Interviewer: Let's start with the design before any changes. The target is a Cupin domain protein from Actinomycetes, and the binder is a nanobody.
Target sequence: MTSLATPSRGSTEVSAWTVAMEPGAAGPLHAMDREQLWVPLSGAITVTTDDGTRRIGPGRAAILPAGENRRIATSGTAPAEVLVCMANGGRATVADTGEVRPLHWAG
Starting binder sequence: EVKLVESGGGLVQPGGSLRLSCAASGSVYNLAETGWYRQTPGKQRDLVADITTDGDTVYGDSVKGRFTISRDNTKNTVYLQMNSLKPEDTAVYYCYGLNPLLAVYWGQGTQVTVSS

Backbone model:
Amino acid sequence: MTSLATPSRGSTEVSAWTVAMEPGAAGPLHAMDREQLWVPLSGAITVTTDDGTRRIGPGRAAILPAGENRRIATSGTAPAEVLVCMANGGRATVADTGEVRPLHWAG
Amino acid sequence: EVKLVESGGGLVQPGGSLRLSCAASGSVYNLAETGWYRQTPGKQRDLVADITTDGDTVYGDSVKGRFTISRDNTKNTVYLQMNSLKPEDTAVYYCYGLNPLLAVYWGQGTQVTVSS
Repeated sequence: MTSLATPSRGSTEVSAWTVAMEPGAAGPLHAMDREQLWVPLSGAITVTTDDGTRRIGPGRAAILPAGENRRIATSGTAPAEVLVCMANGGRATVADTGEVRPLHWAG
Repeated sequence: EVKLVESGGGLVQPGGSLRLSCAASGSVYNLAETGWYRQTPGKQRDLVADITTDGDTVYGDSVKGRFTISRDNTKNTVYLQMNSLKPEDTAVYYCYGLNPLLAVYWGQGTQVTVSS
């Protein structure tokens, strides 16, 4: 992954980074205390919430509201590269454990 | 999949030093941060030190100025240099890694004991 904009790099309001996602990559169910945009640059992702699963590819964005539990995974057999944007200072809560984690790479 | 293996723990006298290593293998490019937590019996794990992919570091208050985290990207290894050790530093030290999807990987832990 690559940080593009963070407070330590001079941003004042917004953090941005890229994620390289291998086929079959998936994270845990979690929520953020900040809204995030997940914007595929290549490949596709799935976003699973209580309302179902959506697939997002290049030219579109996933808008992930603060407080909404979601799971994010690579879609299909190709890798994905995704731009992520978030307001500074976001913390994640992992649903299974209740663990709260700051995203230090975004700080 | 990421696998983390710690080494370097042991018994040391107060005022001494130890260096912990955490070797990472597997999909290590996906780690956004790597670091160390420690746990004493009956307590929750505490952050000791964290290093991001950009090289930014974060330290727990009780170890600032005494411990240094560093990374060797050619070996996919993170080090914790622990100086001026005190009895209260006695704990199991766990290496961890976090990817941007929030998957967490833990090592099995290594015991550090500071005692005369």
How does the binder sit?

Designer: All three CDRs take part. Binder residues are numbered sequentially along the chain shown. In CDR1, E33 hydrogen-bonds to the target's H104 and to the backbone of H104 and W105, A32 touches M1 and W105, and the backbone of Y29 pairs with that of M1. In CDR2, D50 hydrogen-bonds to H104, T52 rests on H104 and W105, D54 forms a salt bridge with R9, and D56 bonds to S8. In CDR3, P100 sits on M1 and V19, L101 lies among M21, A25, A26, W38 and I72, and L102 meets P28, H30 and A92. These structures are models, and the effects on binding are predictions scored from those modelled interfaces; nothing here is measured.

Interviewer: The first trial is P100→F, in CDR3. What happens?

Designer: The mutation is expected to hurt binding badly, so the baseline stays as it is. P100 contacts the target's M1 and V19. With F100 the model settles on no reliable placement, so there are no new contacts to read. Phenylalanine's much larger ring may not fit where the compact proline does.

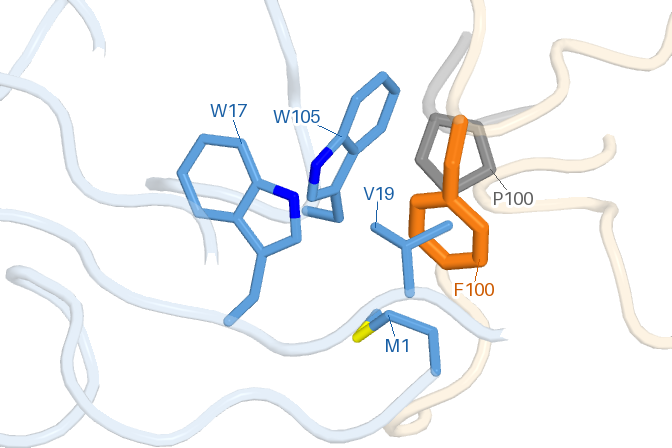
P100→F near the target's M1, W17, V19 and W105, with the old side chain in gray, the new one in orange and the target in blue. Here and below, any dashes link polar atoms that lie close in one sampled model; the text follows the consensus of the predictions, so the two can differ.

Interviewer: Next comes L101→T, also in CDR3.

Designer: Predicted affinity rises, and L101→T joins the baseline. L101 touches M21, A25, A26, W38 and I72; T101 keeps only M21 and W38. Nearby, P100 gains W17, while E33 loses its hydrogen bond to the backbone of W105. On balance the contacts don't explain the gain. Threonine is smaller and more polar than leucine, which perhaps suits this spot.

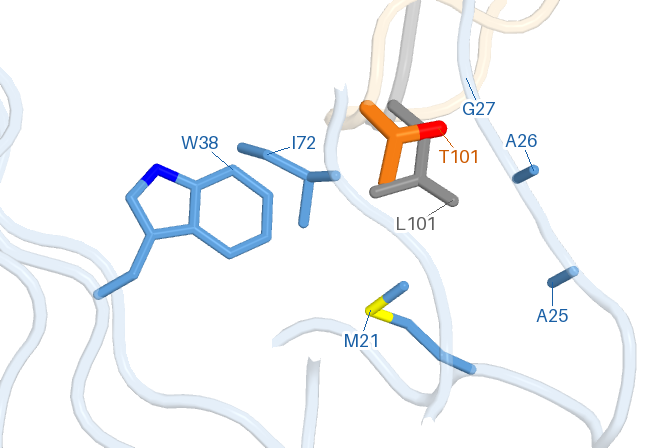
L101→T beside the target's M21, A25, A26, G27, W38 and I72.

Interviewer: Then A32→N, in CDR1. How does that compare with the new baseline?

Designer: It is predicted to bind far worse, and it is dropped. A32 is a small, nonpolar contact for M1 and W105. The model can't place N32 with any confidence. A likely reason is polarity: asparagine brings an amide to a spot bordered by methionine and tryptophan.

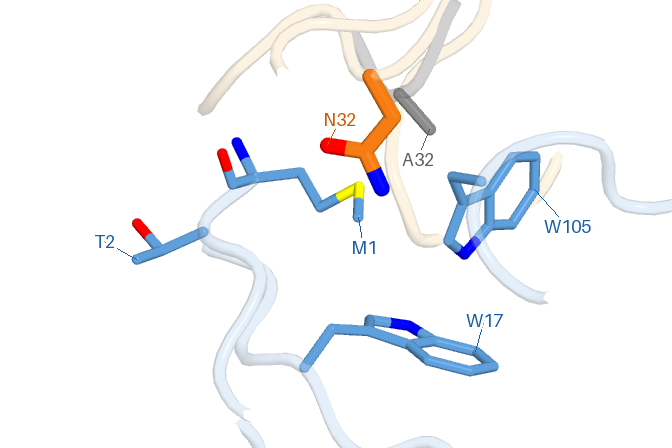
A32→N, laid onto the earlier design's pose, near the target's M1, T2, W17 and W105.

Interviewer: The following trial combines three mutations: D50→L in CDR2, with N99→R and L102→S in CDR3.

Designer: Together they are predicted to weaken binding severely, and the baseline is unchanged. Before, D50 hydrogen-bonds to H104 and also rests against it, L102 covers P28, H30 and A92, and N99 has only slight contact with V19 and W105. Afterward, none of the three has a dependable position. The set removes a charged group at one site and a greasy one at another, which may contribute, but the trial can't say which mutation does the damage.

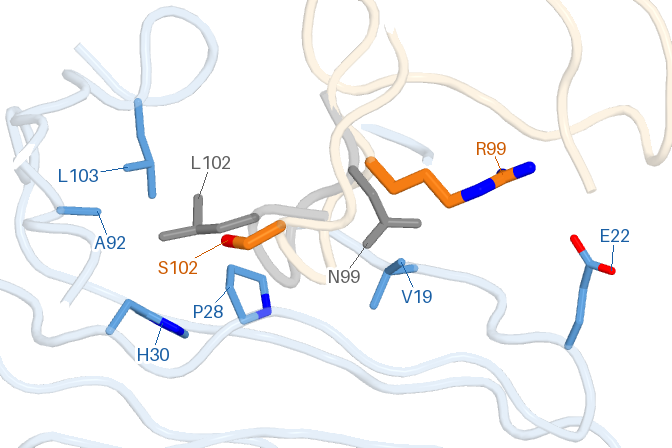
N99→R and L102→S, laid onto the earlier design's pose, near the target's V19, E22, P28, H30, A92 and L103.

Interviewer: Back to position 32, now with A32→G.

Designer: Computed binding goes down sharply, so alanine stays. Its methyl group is what meets M1 and W105, and glycine has no side chain to replace it. The model also loses confidence in the pose, so losing that small contact is only a possible cause.

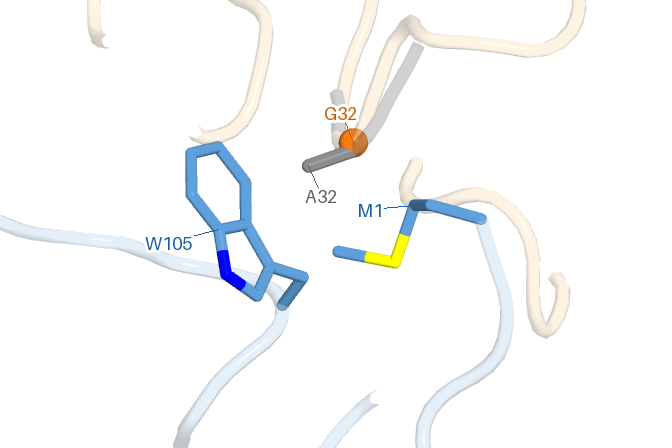
A32→G beside the target's M1 and W105.

Interviewer: And A32→I, which goes larger instead?

Designer: This too is expected to hurt a great deal, and it isn't kept. Here the model does show contacts: I32 still touches M1 and W105 and adds V19. Around it, T52 now meets M1, and T53 and D54 gain hydrogen bonds to the backbone of M1 and S3. Against that, Y29 loses its backbone pairing with M1 and its contact with A20, and S27 loses its hydrogen bond to E22. The extra bulk may push the rest of CDR1 out of place.

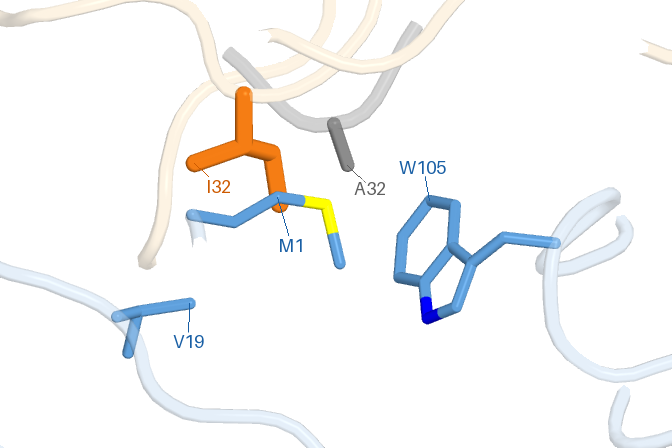
A32→I near the target's M1, V19 and W105.

Interviewer: L102→I is next, in CDR3.

Designer: The mutation is predicted to strengthen binding, and it enters the baseline beside T101. The listed contacts are identical before and after: P28, H30 and A92. They therefore don't account for the gain. Leucine and isoleucine are equally greasy and differ in where they branch, so a better fit of shape is a reasonable guess.

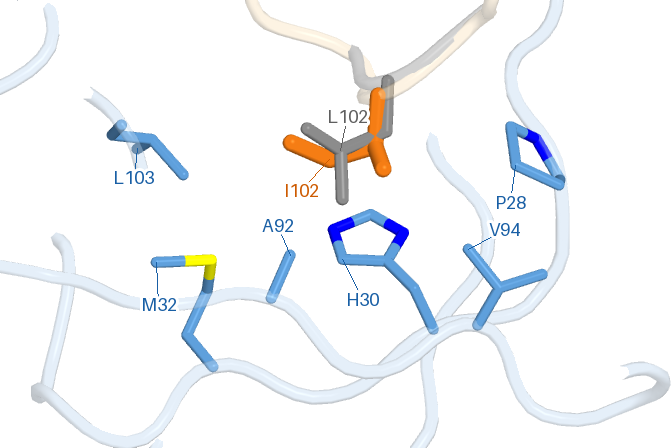
L102→I near the target's P28, H30, M32, A92, V94 and L103.

Interviewer: What about D50→E, in CDR2?

Designer: It is predicted to bind worse, and D50 remains. The negative charge is kept, and so is the hydrogen bond to H104. What disappears is the close packing of D50 against that same histidine. Glutamate's longer side chain probably fits less snugly here.

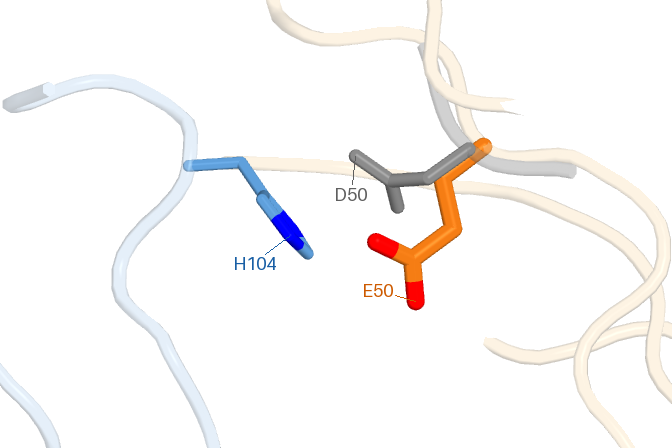
D50→E beside the target's H104.

Interviewer: Another triple follows: Y29→W in CDR1, with T101→V and I102→R in CDR3.

Designer: Predicted affinity falls steeply, and none of the three is carried forward. In the baseline, Y29 pairs through its backbone with M1 and touches A20, T101 sits on M21 and W38, and I102 covers P28, H30 and A92. The variant gives no trustworthy placement for any of them. Putting a charged arginine where a greasy side chain sits looks costly, but the blame can't be divided among the three.

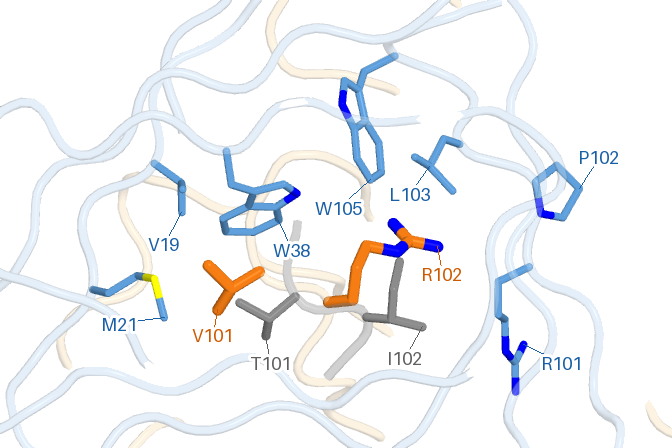
T101→V and I102→R, laid onto the earlier design's pose, near the target's V19, M21, W38, R101, P102, L103 and W105.

Interviewer: Now E33→L, in CDR1.

Designer: Binding is computed to be much weaker, so E33 stays. The glutamate hydrogen-bonds to H104, both to its side chain and to its backbone, and rests on H104 and W105. L33 keeps the packing but can't make the hydrogen bonds. I102 picks up contacts with R101 and L103, plus a bond from its own backbone to R101, and these don't make up for the loss. A nonpolar side chain seems a poor partner for this polar spot.

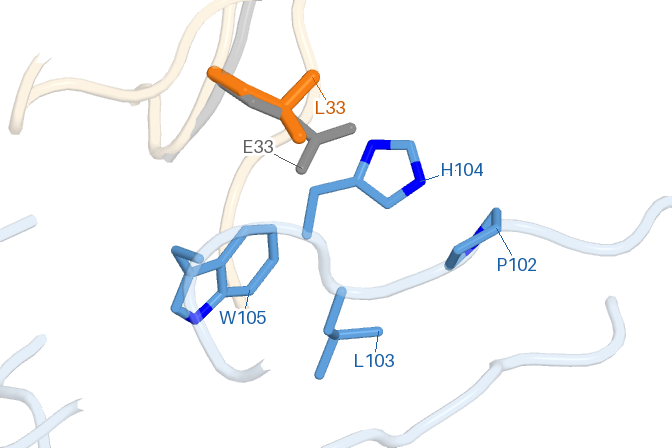
E33→L near the target's P102, L103, H104 and W105.

Interviewer: The next set is T53→S in CDR2, with T101→I and V104→T in CDR3.

Designer: The trio is expected to hurt binding heavily, and the baseline holds. T53 touches M1, T101 meets M21 and W38, and V104 lies against R101. All three become uncertain in the variant's model. T101→I swaps a polar side chain for a bulkier, greasy one, which may matter, but the trial doesn't separate it from the other two.

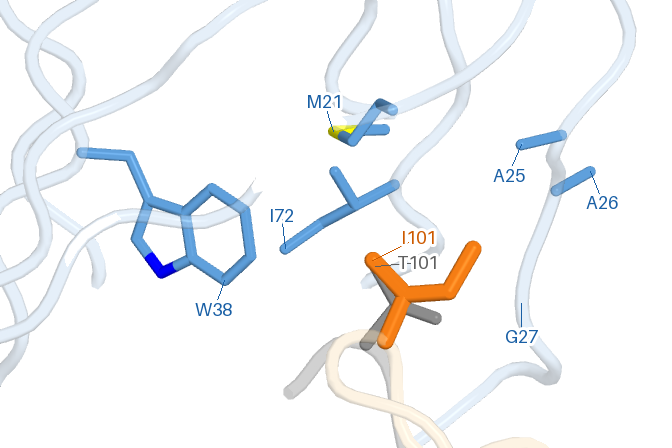
T101→I near the target's M21, A25, A26, G27, W38 and I72.

Interviewer: Y29→V takes position 29 on its own.

Designer: It is predicted to bind far worse, and the tyrosine is retained. Y29 contacts A20 with its side chain and M1 through its backbone. Valine still has a backbone, yet the model no longer positions the residue reliably. Losing the large aromatic ring is the likeliest cause.

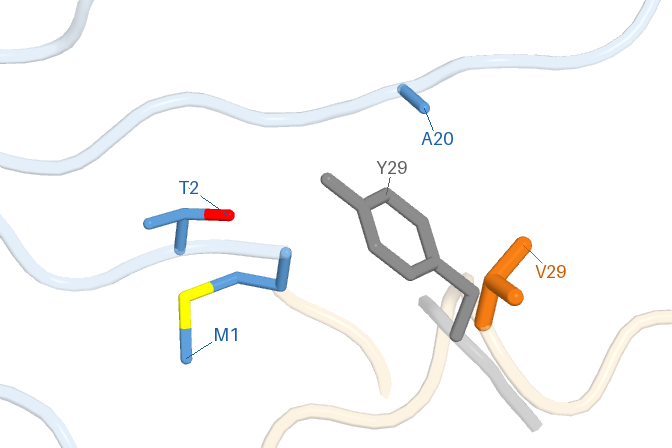
Y29→V near the target's M1, T2 and A20.

Interviewer: Then three together: A32→R in CDR1, T52→W in CDR2 and A103→L in CDR3.

Designer: Computed binding drops by a wide margin, and all three are discarded. A32 touches M1 and W105, T52 rests on H104 and W105, and A103 only grazes P28. Each replacement is bigger, and none is placed with confidence. Crowding is a fair inference, though which residue causes it stays open.

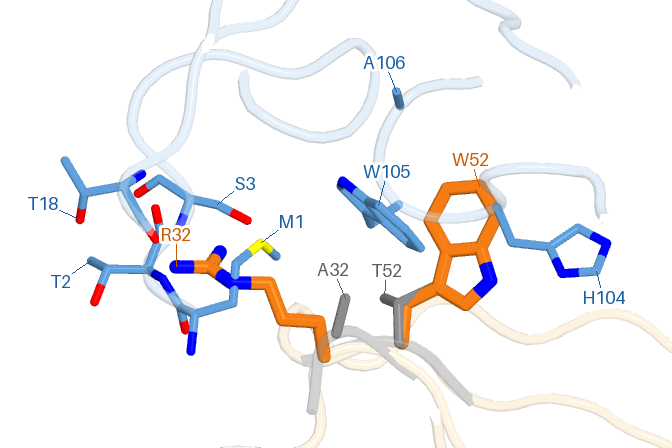
A32→R and T52→W, laid onto the earlier design's pose, near the target's M1, T2, S3, T18, H104, W105 and A106.

Interviewer: N99→W puts a large aromatic into CDR3. Does it find a partner?

Designer: Apparently not: it is predicted to weaken binding strongly, and N99 stays. The asparagine has only a light touch on W105, so little direct contact is at stake. W99 has no settled pose, and its size may be what the loop can't absorb.

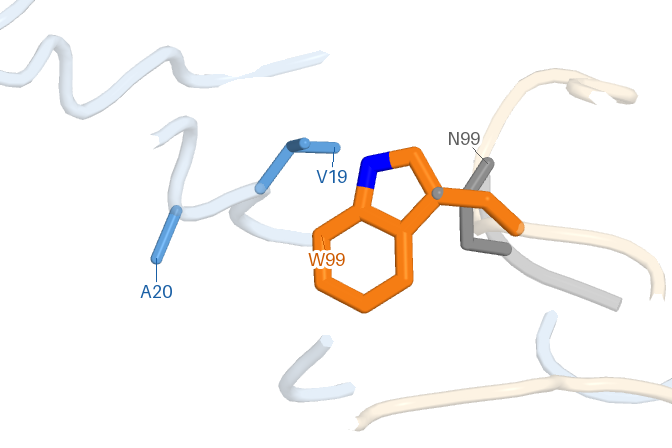
N99→W near the target's V19 and A20.

Interviewer: T52→Y, in CDR2, is a single mutation at a position seen earlier.

Designer: The predicted loss is large, and threonine is kept. T52 sits against H104 and W105. Tyrosine could in principle stack on such rings, but the model shows no dependable arrangement of that kind. The side chain is probably too big for the space.

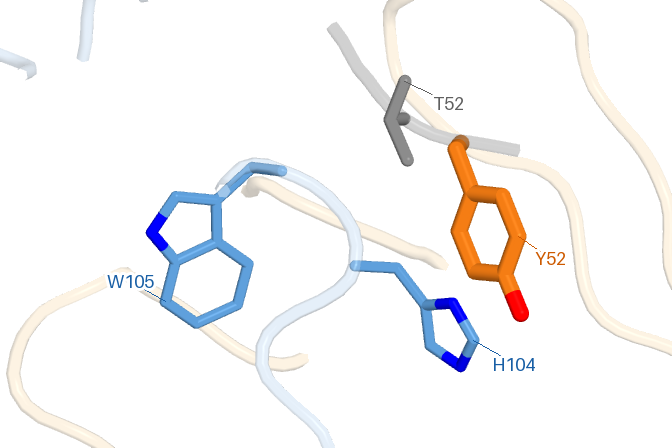
T52→Y beside the target's H104 and W105.

Interviewer: T101→S is a small step, removing one methyl group.

Designer: Small as it is, it is expected to cost a lot of affinity, so T101 stays. Threonine touches M21 and W38, while S101 can't be placed reliably. Serine keeps the hydroxyl, which points to the missing methyl as the likely difference.

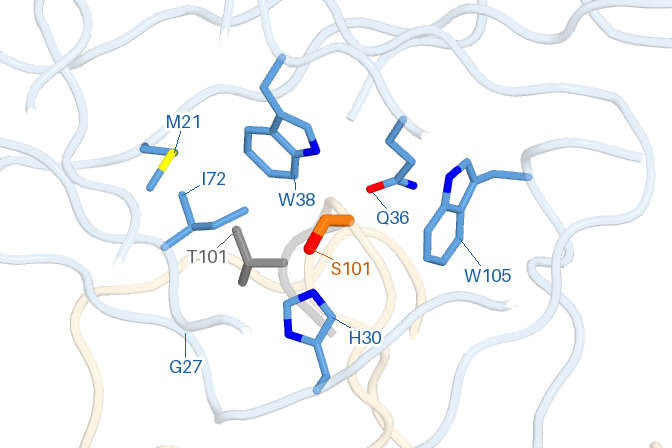
T101→S near the target's M21, G27, H30, Q36, W38, I72 and W105.

Interviewer: Next, A32→G returns, together with T53→S in CDR2 and A103→T in CDR3.

Designer: This combination is predicted to bind better, and all three mutations join the baseline. Direct contact thins out: G32 only brushes M1 and W105, and S53 only brushes M1 and S3. T103 lightly meets A26, G27 and P28. Elsewhere, N30 gains a hydrogen bond to the backbone of A20, and Y96 now rests on R101. Those gains may help, but credit belongs to the set. A32→G alone fares badly earlier, on a baseline that still has L102.

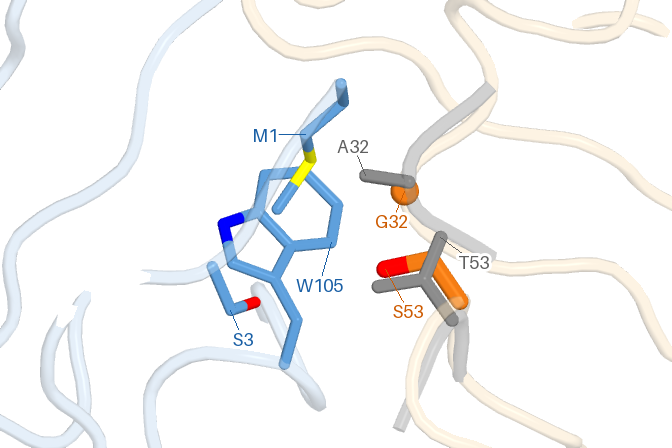
A32→G and T53→S near the target's M1, S3 and W105.

Interviewer: E33→S goes back to the glutamate, this time with a small polar residue.

Designer: It is predicted to bind worse, and E33 remains. Serine keeps some contact with W105 but loses both the hydrogen bonds to H104 and the packing on it. It is polar, yet shorter and uncharged, so it probably can't reach as glutamate does.

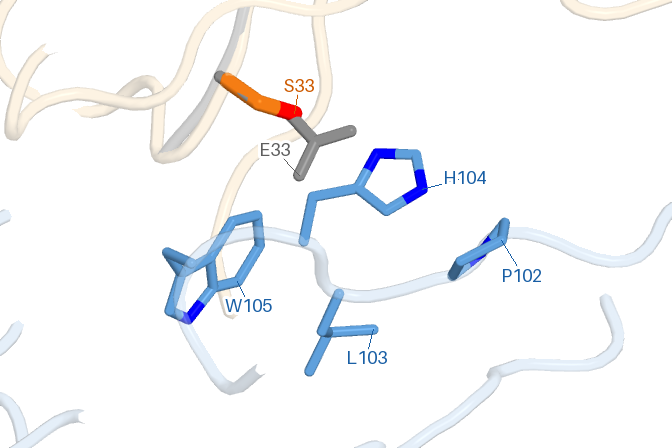
E33→S near the target's P102, L103, H104 and W105.

Interviewer: And L31→H, in CDR1?

Designer: Predicted affinity falls far, and L31 stays. The leucine barely meets M1, so the lost contact doesn't explain a drop of this size. The model gives H31 no firm position. Swapping a greasy side chain for a polar ring may disturb the loop itself.

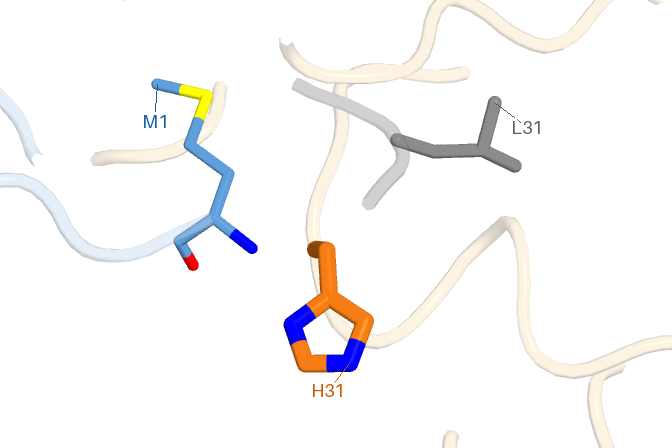
L31→H, laid onto the earlier design's pose, near the target's M1.

Interviewer: That is the last trial. Which design stands as the overall best?

Designer: The baseline after the combined A32→G, T53→S and A103→T trial, which also carries L101→T and L102→I. It is predicted to bind far better than the starting design, and its modelled interface is confident, though real binding remains unknown.
Final binder sequence: EVKLVESGGGLVQPGGSLRLSCAASGSVYNLGETGWYRQTPGKQRDLVADITSDGDTVYGDSVKGRFTISRDNTKNTVYLQMNSLKPEDTAVYYCYGLNPTITVYWGQGTQVTVSS

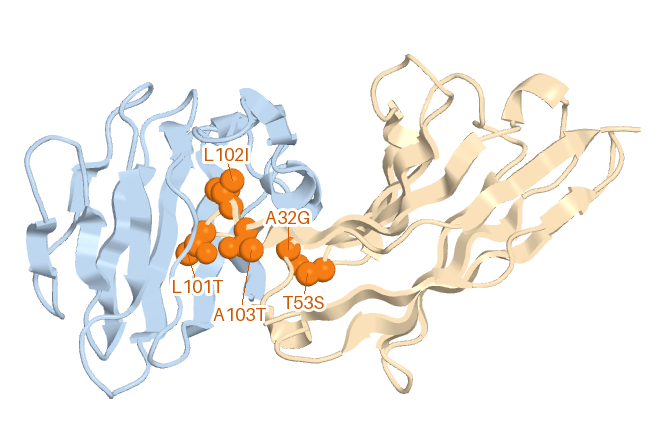
The whole final complex, with the target in pale blue, the binder in pale orange and the side chains that differ from the start as orange spheres.

Interviewer: So what does this target want from a binder?

Designer: The predictions favor an acidic, hydrogen-bonding grip on H104. E33 does best as glutamate, since leucine and serine both lose, and D50 does better as aspartate than as glutamate. D54 and D56 also look worth keeping for R9 and S8, though neither is tested.

Beside H104 and W105, position 52 favors a small threonine; tyrosine loses there. Position 29 favors an aromatic tyrosine over valine. Position 32 wants something small, but its context matters: glycine loses alone and appears in the best design only with partners.

In CDR3, P100 is better left as proline. Position 101, facing M21 and W38, favors threonine over both leucine and serine, so a compact side chain with a methyl and a hydroxyl seems to suit it. Position 102, near H30 and A92, favors a greasy side chain, with isoleucine ahead of leucine.

What to avoid is added bulk at 32, 52, 99 and 100, and the loss of the acid at 33. Light contact is no license to change a residue either, as N99 and L31 show. Contact counts alone are a poor guide, since two of the predicted gains come with fewer or lighter direct contacts at the mutated positions.